# Fitting a minibinder to a MarR-type protein

The surface this binder covers is mostly helical, with hydrophobic side chains bordered by acidic and basic ones. It belongs to an HTH marR-type domain-containing protein from Nocardiopsis, and the binder is a three-helix design of 67 residues.

Target sequence: MAGRSSRYWLQHLDRLIDGGFDRMLEGRGLTRRHWQIVHSLNQEPLSVQDLETRVAPFLADDVSDLAPDIDELRERGWVVSRTDGRLALTDKGESVHDELWQEVQDHRARVTQDISAEEYQATVDVLSRMAGNEERR

Starting binder: MSSSPEDIEQFRRFLRTYERALDRDDDPAADIAQAGYIILIAGGLDGPEAEEIRRRFRRLIERRRRR

Modelled complex:
């Protein structure tokens, strides 16, 4: 819309792109922590310690361990403990992961619809150059 | 699967720009870096390194909103 600031458009895009995923998770009773656990286990089975190591550095100052989140995912039937002690997704958990991942990819595709690879790369380049100019001031 | 090293480095540079902009109370620079974050996320940036940077970025964005 003509006359709206670039700050408005930035905040709007941030809400649509990153916030849209959070809202979709909330609609399913999930948090981003649940997603991080499920996404990690989709890649490979992990011990609780390895899972926390992969996730915990970015949960830092105000976050407890993942045990409650893992227990909730077990109760939903999405995560199990294997006989070797590692956590893994069930078939149901894999299906939920794939559905969520597809929704993320579809959303990204809609946002970049009719944006060429050249336009996308030029935008990144312009923003990088602008950031560099601001840092030198 | 994972984004290229070049894409990850660009994401990390935007994170550093954002951190520096917040330290200097430089709203235009912060907006530029956040725009870079959004565009890279929209382009499908993924993988464990990208998630690390995204989480740090997200924490700072939320902190900025509370100020």
């Amino acid at each position: 819309m003509a006359g709206r600031s670039s700050r408005y458009w930035l905040q709007h895009l941030d809400r649509l792109i990153d916030g849209g995923f959070d809202r979709m998770l909330e609609g399913r009773g999930l948090t981003r922590r649940h997603w991080q656990i499920v996404h990690s286990l989709n890649q490979e089975p992990l011990s609780v310690q390895d899972l926390e190591t992969r996730v915990a550095p970015f949960l830092a100052d105000d976050v407890s361990d993942l045990a409650p989140d893992i227990d909730e995912l077990r109760e939903r039937g999405w995560v199990v403990s294997r006989t070797d002690g590692r956590l893994a997704l069930t078939d149901k958990g894999e299906s939920v992961h794939d559905e969520l991942w597809q929704e993320v990819q579809d959303h990204r595709a809609r946002v970049t619809q009719d944006i060429s690879a050249e336009e996308y790369q030029a935008t990144v380049d312009v923003l990088s150059r602008m950031a560099g100019n601001e840092e030198r001031r | 699967m994972s984004s290229s090293p070049e894409d990850i480095e660009q994401f990390r540079r935007f994170l550093r720009t954002y951190e520096r902009a917040l330290d200097r109370d430089d709203d235009p620079a912060a907006d530029i870096a956040q725009a870079g974050y959004i565009i890279l996320i929209a382009g499908g940036l993924d993988g464990p390194e990208a998630e690390e940077i995204r989480r740090r970025f997200r924490r700072l964005i939320e902190r900025r909103r509370r100020r």

All structures and binding changes here are computed, not measured. Each trial makes one or more swaps in the baseline, the best binder so far.

## 1. What does I41D do in helix 2?

Predicted binding is reduced. Binder I41 makes a backbone hydrogen bond to target R108, but with aspartate the binder cannot be placed reliably. The backbone atoms remain available, so the likelier problem is a charge where a hydrophobic side chain belongs.

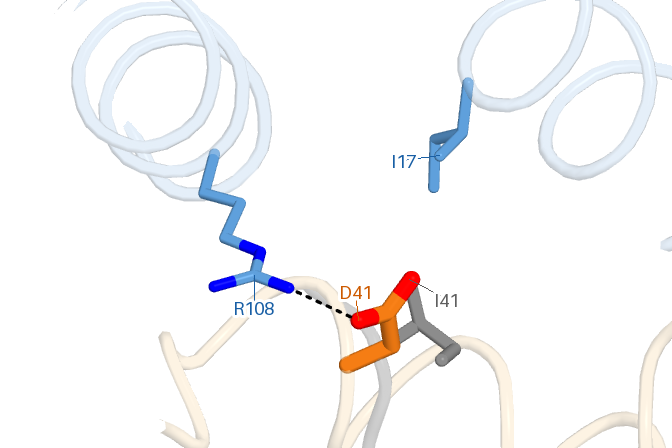
I41D beside target I17 and R108, with the old side chain gray, the new one orange and target residues blue. The close-ups each come from a single predicted structure, whose polar contacts are dashed; the text follows the consensus of the predictions, so the two can differ.

## 2. How does A42L fare next door?

Predicted binding is essentially unchanged, so alanine stays. It only grazes target I17, R108, V111 and T112, whereas leucine rests against I17 and V111. Losses elsewhere, including the salt bridge from binder R58 to target D18, may offset that packing.

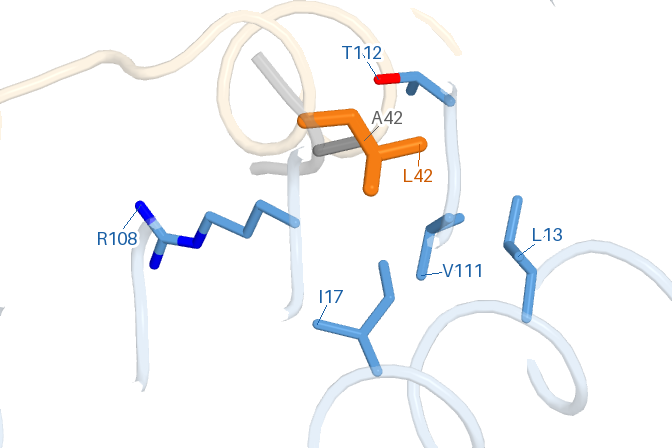
A42L among target I17, R108, V111 and T112.

## 3. What follows from D26L+P28E+R64L?

This variant is inferior by the score. Binder D26, in a loop, and R64, in helix 3, lie near like charges, target E134 and R7 respectively, while P28 has no steady partner. Despite removing those apparent repulsions, the swaps leave the docking uncertain, and none can be blamed alone.

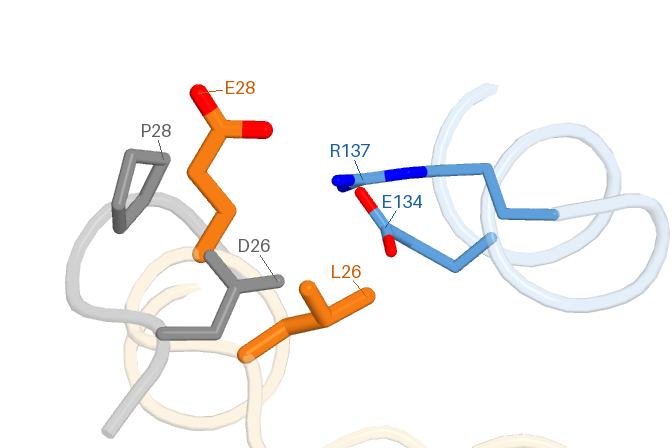
D26L and P28E with target E134 and R137.

## 4. Does L40H matter in helix 2?

The score is about level, and leucine stays. Both side chains lean on target V124, suggesting that this contact can accommodate a more polar residue.

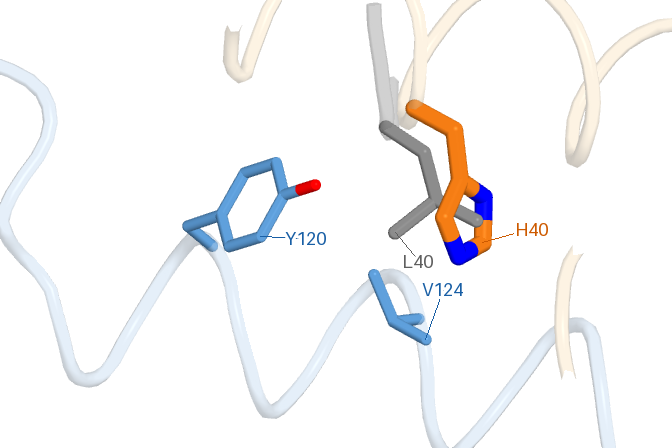
L40H beside target Y120 and V124.

## 5. What comes of F14Y+A29D+L40I?

Predicted binding is greatly reduced. In the baseline, binder F14 lies against target L127, S128 and A131, binder A29 against target E134, and binder L40 against target V124. The variant has no dependable placement. A buried hydroxyl or an acid facing an acid could each be responsible.

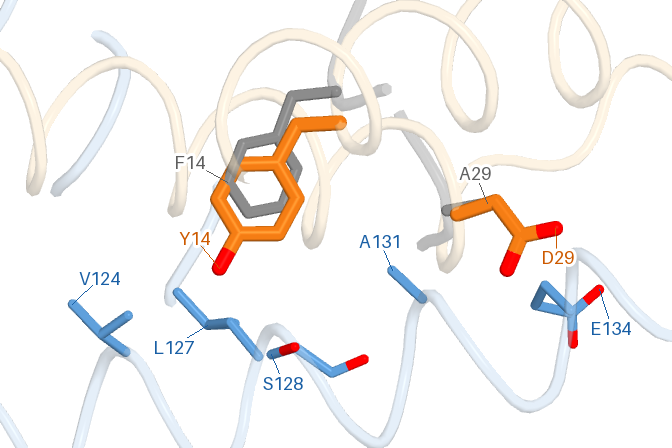
F14Y and A29D with target L127, S128, A131 and E134.

## 6. What does I61K do in helix 3?

The design is predicted to bind more tightly and becomes the baseline. Isoleucine has no steady target contact, whereas lysine forms salt bridges with target D14 and D18. Its long, positive side chain appears to suit this acidic patch, where binder Q34 also gains a hydrogen bond to target D14.

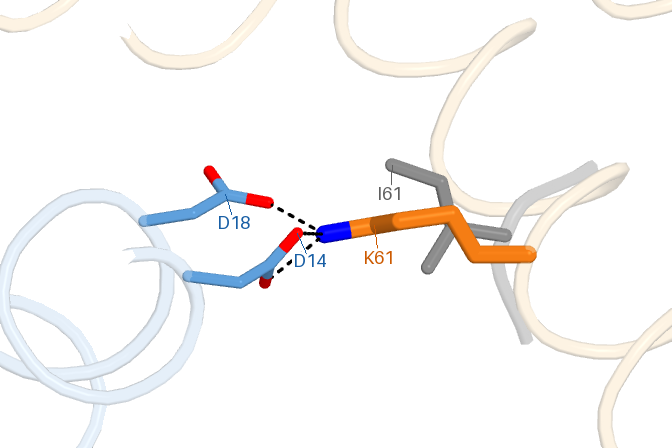
I61K beside target D14 and D18.

## 7. And R64Q, one turn along?

It is far inferior by the score. Glutamine removes the like-charge pairing with target R7 and finds no lasting partner. Binder Q34 loses its hydrogen bond to target D14, and binder R58 its salt bridge to target D22, but the local contacts do not explain why.

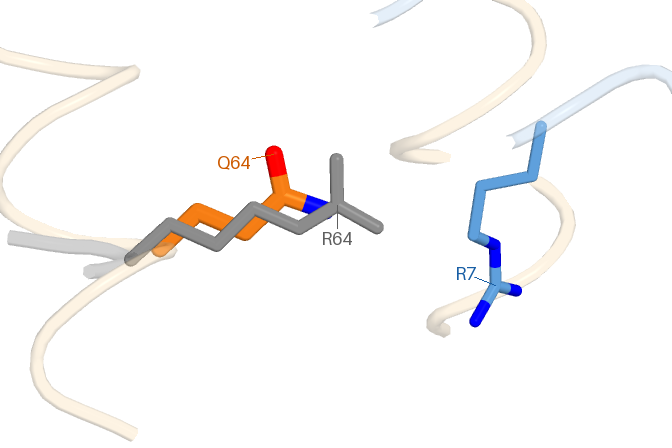
R64Q near target R7.

## 8. How does helix 1 take F14N?

The variant is predicted to bind much more weakly. Phenylalanine covers target L127, S128 and A131, and with asparagine no reliable complex emerges. A small polar amide probably cannot replace that broad nonpolar ring.

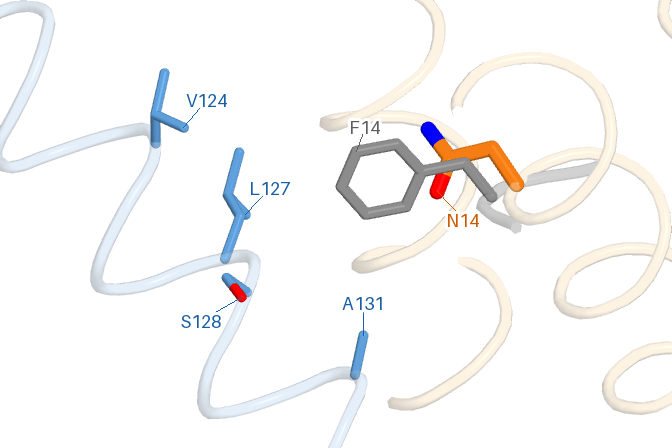
F14N with target V124, L127, S128 and A131.

## 9. What do the aromatic swaps Q10Y+R24W+R54W bring?

Predicted binding is sharply reduced. Binder Q10 and R24 only brush the target in this baseline, while binder R54 forms a salt bridge with target D18. Losing that bridge may matter, as may the added bulk, but the modelled complex is too uncertain to tell.

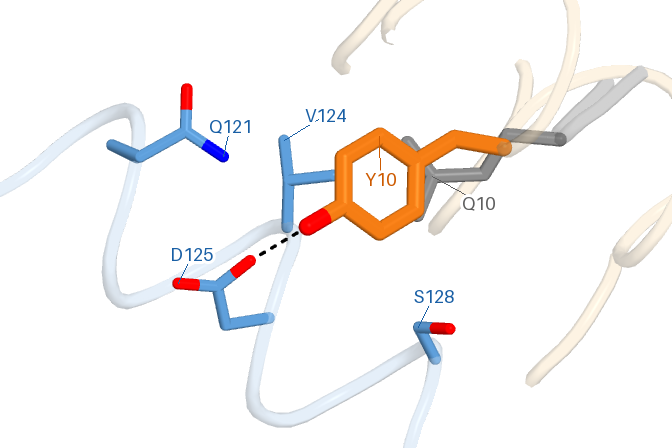
Q10Y near target Q121, V124, D125 and S128.

## 10. Where does Q34V+E51Q+R55D lead?

The result is far inferior by the score, with no trustworthy docking. Valine cannot reproduce the side-chain hydrogen bonding of binder Q34, which engages target D14. Neutralizing binder E51 rules out its salt bridge to target R32, and binder R55, against target F58, reverses charge. The lost polar pairings are plausible, unproven causes.

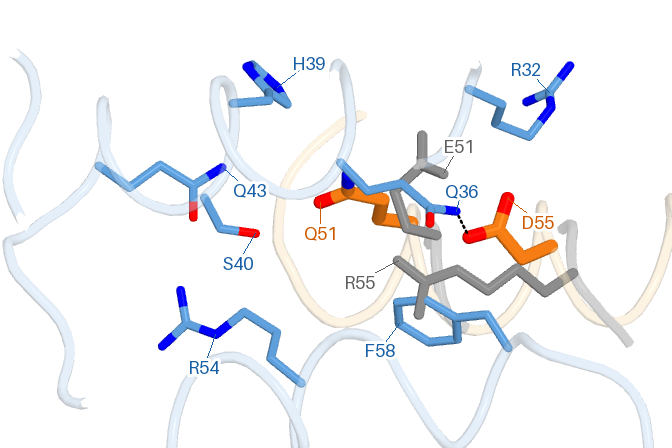
R55D and E51Q with target R32, Q36 and F58.

## 11. What about Q10F+I39A+R55D?

Predicted binding is reduced. The new phenylalanine meets target V124 and S128, and the aspartate bonds with target R32 and Q36. Alanine, however, keeps only the backbone hydrogen bond to target Y120, giving up isoleucine's packing against Y120 and T123. That loss may outweigh the gains.

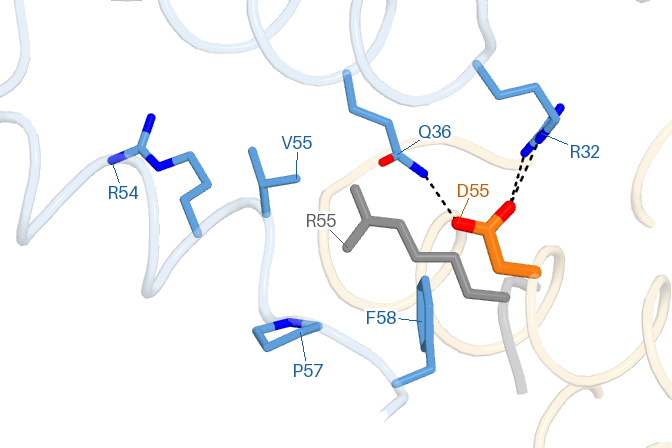
R55D among target R32, Q36 and F58.

## 12. How does D31W fare in helix 2?

Much weaker binding is predicted. Binder D31 sits against target R7 and L10, forming a salt bridge with the arginine. Tryptophan leaves the binder without a convincing position, probably because it is both neutral and bulky.

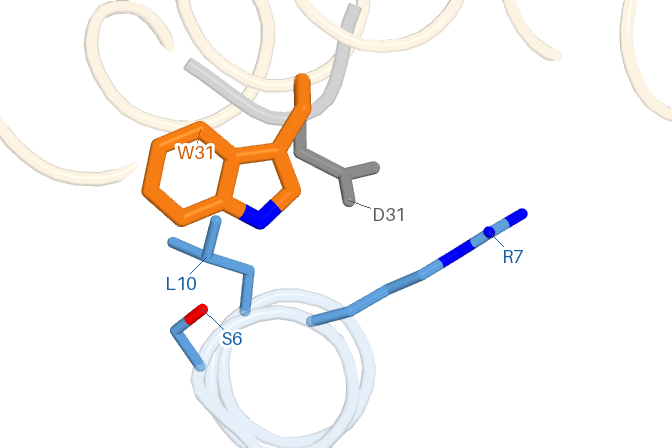
D31W beside target S6, R7 and L10.

## 13. What happens with F14N+R20N+D31Y?

Predicted binding is greatly reduced, and the placement is again unreliable. The binder gives up the F14 ring and the charges that link R20 to target E135 and D31 to target R7. F14N is damaging alone, so the other swaps' share is unknown.

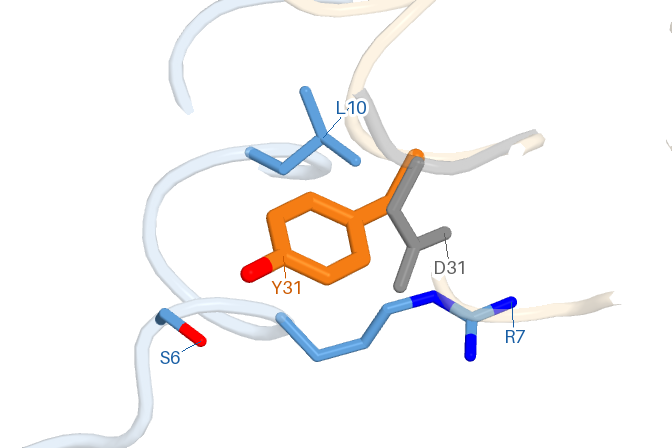
D31Y near target S6, R7 and L10, with the variant laid onto the earlier design's pose.

## 14. Does D26H+R54K+R59K make a difference?

The variant is predicted to bind more weakly. Histidine drops the salt bridge from binder D26 to target R137, binder K54 lacks arginine's bridge to target D18, and binder K59 loses a faint contact with target F58. Lysine may lack the necessary reach at 54, though this trial does not isolate it.

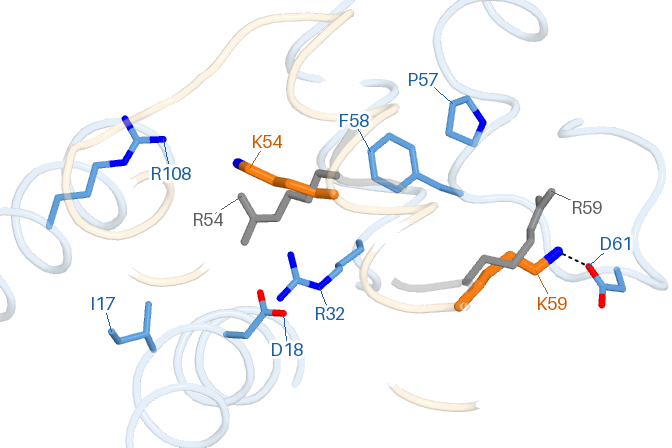
R54K and R59K with target D18, R32, F58 and R108.

## 15. What comes of T17V+E52A+R55A?

Predicted binding is improved, and all three swaps enter the baseline. Valine keeps threonine's packing against target A131 and E135 without its hydrogen bond, while binder R13 and R16 gain salt bridges to target E135. Binder A52 loses touch with target F58, but A55 retains it. Less charge beside that ring may help, although no single swap earns the credit.

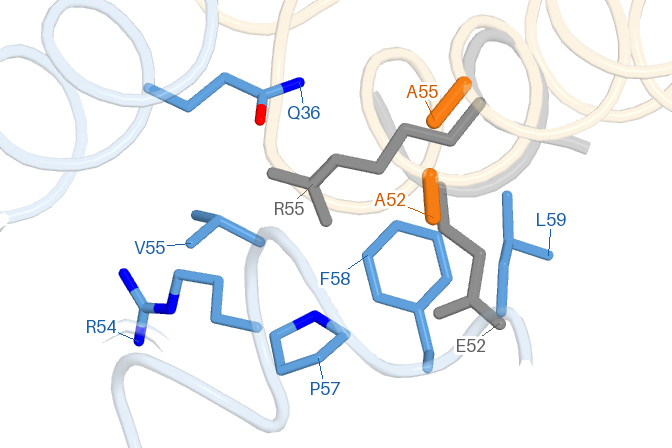
R55A and E52A near target Q36, P57 and F58.

## 16. Where does Q34I+A55R+K61I lead?

It is inferior by the score. The isoleucines give up binder Q34's hydrogen bond to target D14 and binder K61's bridges to target D14 and D18. Binder R55 bonds to target Q43 but approaches the positive target R54. Together with trial 6, this suggests that leaving the acidic patch is costly.

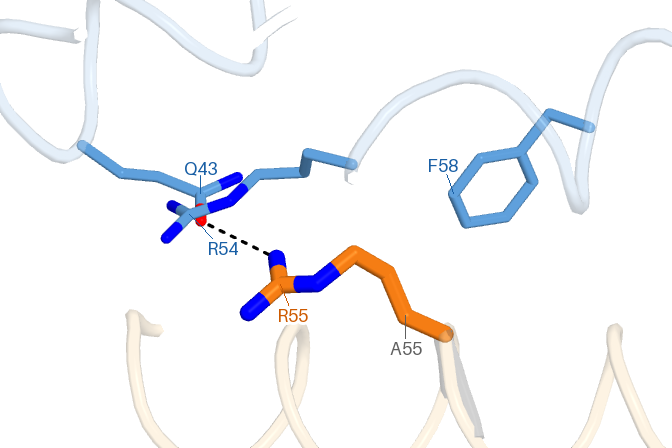
A55R with target Q43, R54 and F58, the old binder laid onto the new pose.

## 17. What follows from Q10L+I38L+I39V?

Tighter binding is predicted, and the trio is carried forward. Binder L10 replaces a hydrogen bond to target S128 with packing. Binder L38 keeps target L13, D14 and I17 while releasing target L10, and binder V39 adds target L127 to Y120 and T123. Together they may fit the nonpolar surface more closely.

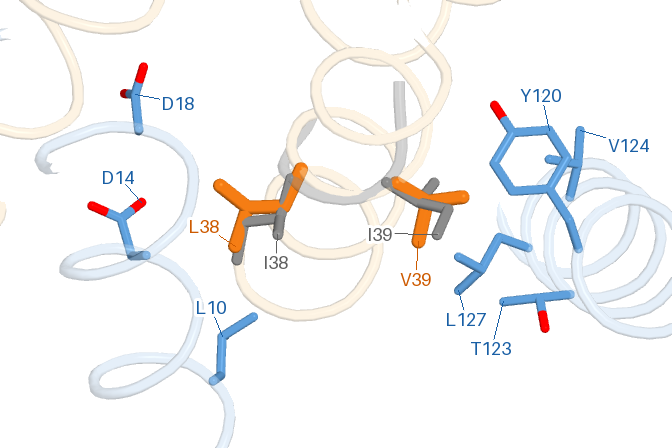
I38L and I39V with target L10, D14, Y120, T123 and L127.

## 18. How does D26N+A29V+V39A fare?

Predicted binding is about unchanged, so the baseline stands. Asparagine sheds both a repulsion from target E134 and a bridge to target R137, and binder V29 still meets target E134. Binder A39 loses packing against target Y120, T123 and L127, a cost that may be small or offset by the other swaps.

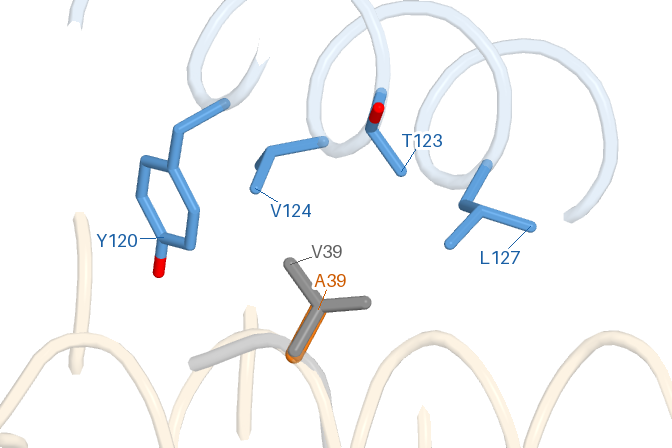
V39A beside target Y120, T123, V124 and L127.

## 19. What does R59Q do in helix 3?

The score barely moves, and arginine stays. Its hydrogen bond to the backbone of target P57 gives way to glutamine's contact with target A60, apparently an even trade.

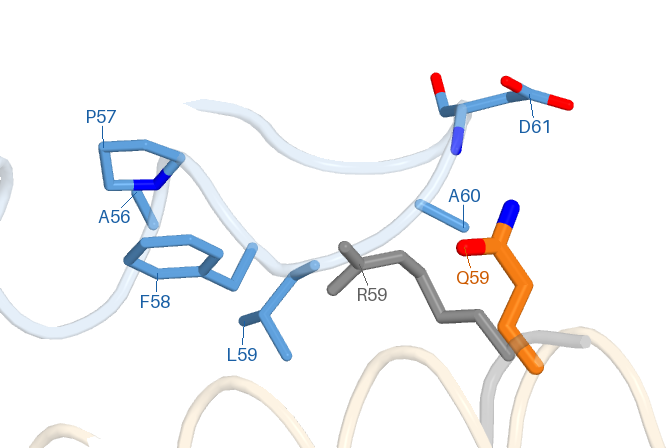
R59Q near target P57, F58 and A60.

## What this target wants from a binder

The best design comes from trial 17. It carries Q10L+T17V+I38L+I39V+E52A+R55A+I61K and is predicted to bind far more tightly than the start, with a confidently modelled interface.

Final binder: MSSSPEDIELFRRFLRVYERALDRDDDPAADIAQAGYLVLIAGGLDGPEAEAIRARFRRLKERRRRR

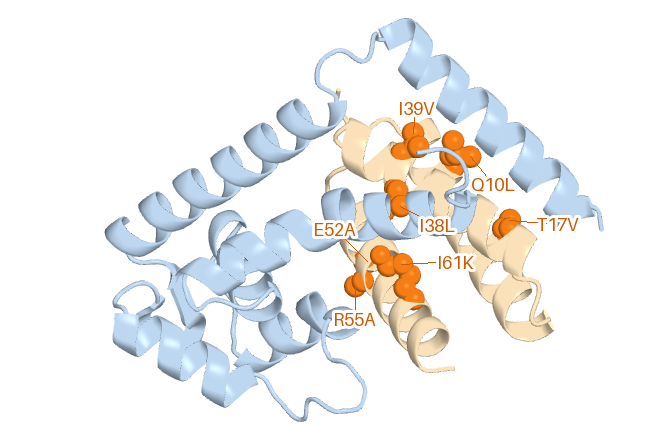
The final complex, with the target pale blue, the binder pale orange and side chains that differ from the start as orange spheres.

The predictions favor a hydrophobic center: binder F14 over target L127 and A131, binder L38 against target L13 and I17, and binder V39 against target Y120 and L127, with nonpolar residues at binder positions 10, 17 and 41.

Around it, they favor complementary polar groups. Target D14 and D18 are met by binder Q34, Y37, R54, R58 and K61, with I61K the only improvement traced to a single swap. Binder D31 and E51 supply acids for target R7 and R32, and helix 1 arginines pair with target E135.

The predictions argue against a small polar residue at binder position 14, an acid at 41, a bulky aromatic at 31 and glutamine at 64, while tolerating the swaps tried singly at 40, 42 and 59. As binder R64 shows, removing an apparent charge repulsion need not improve predicted binding.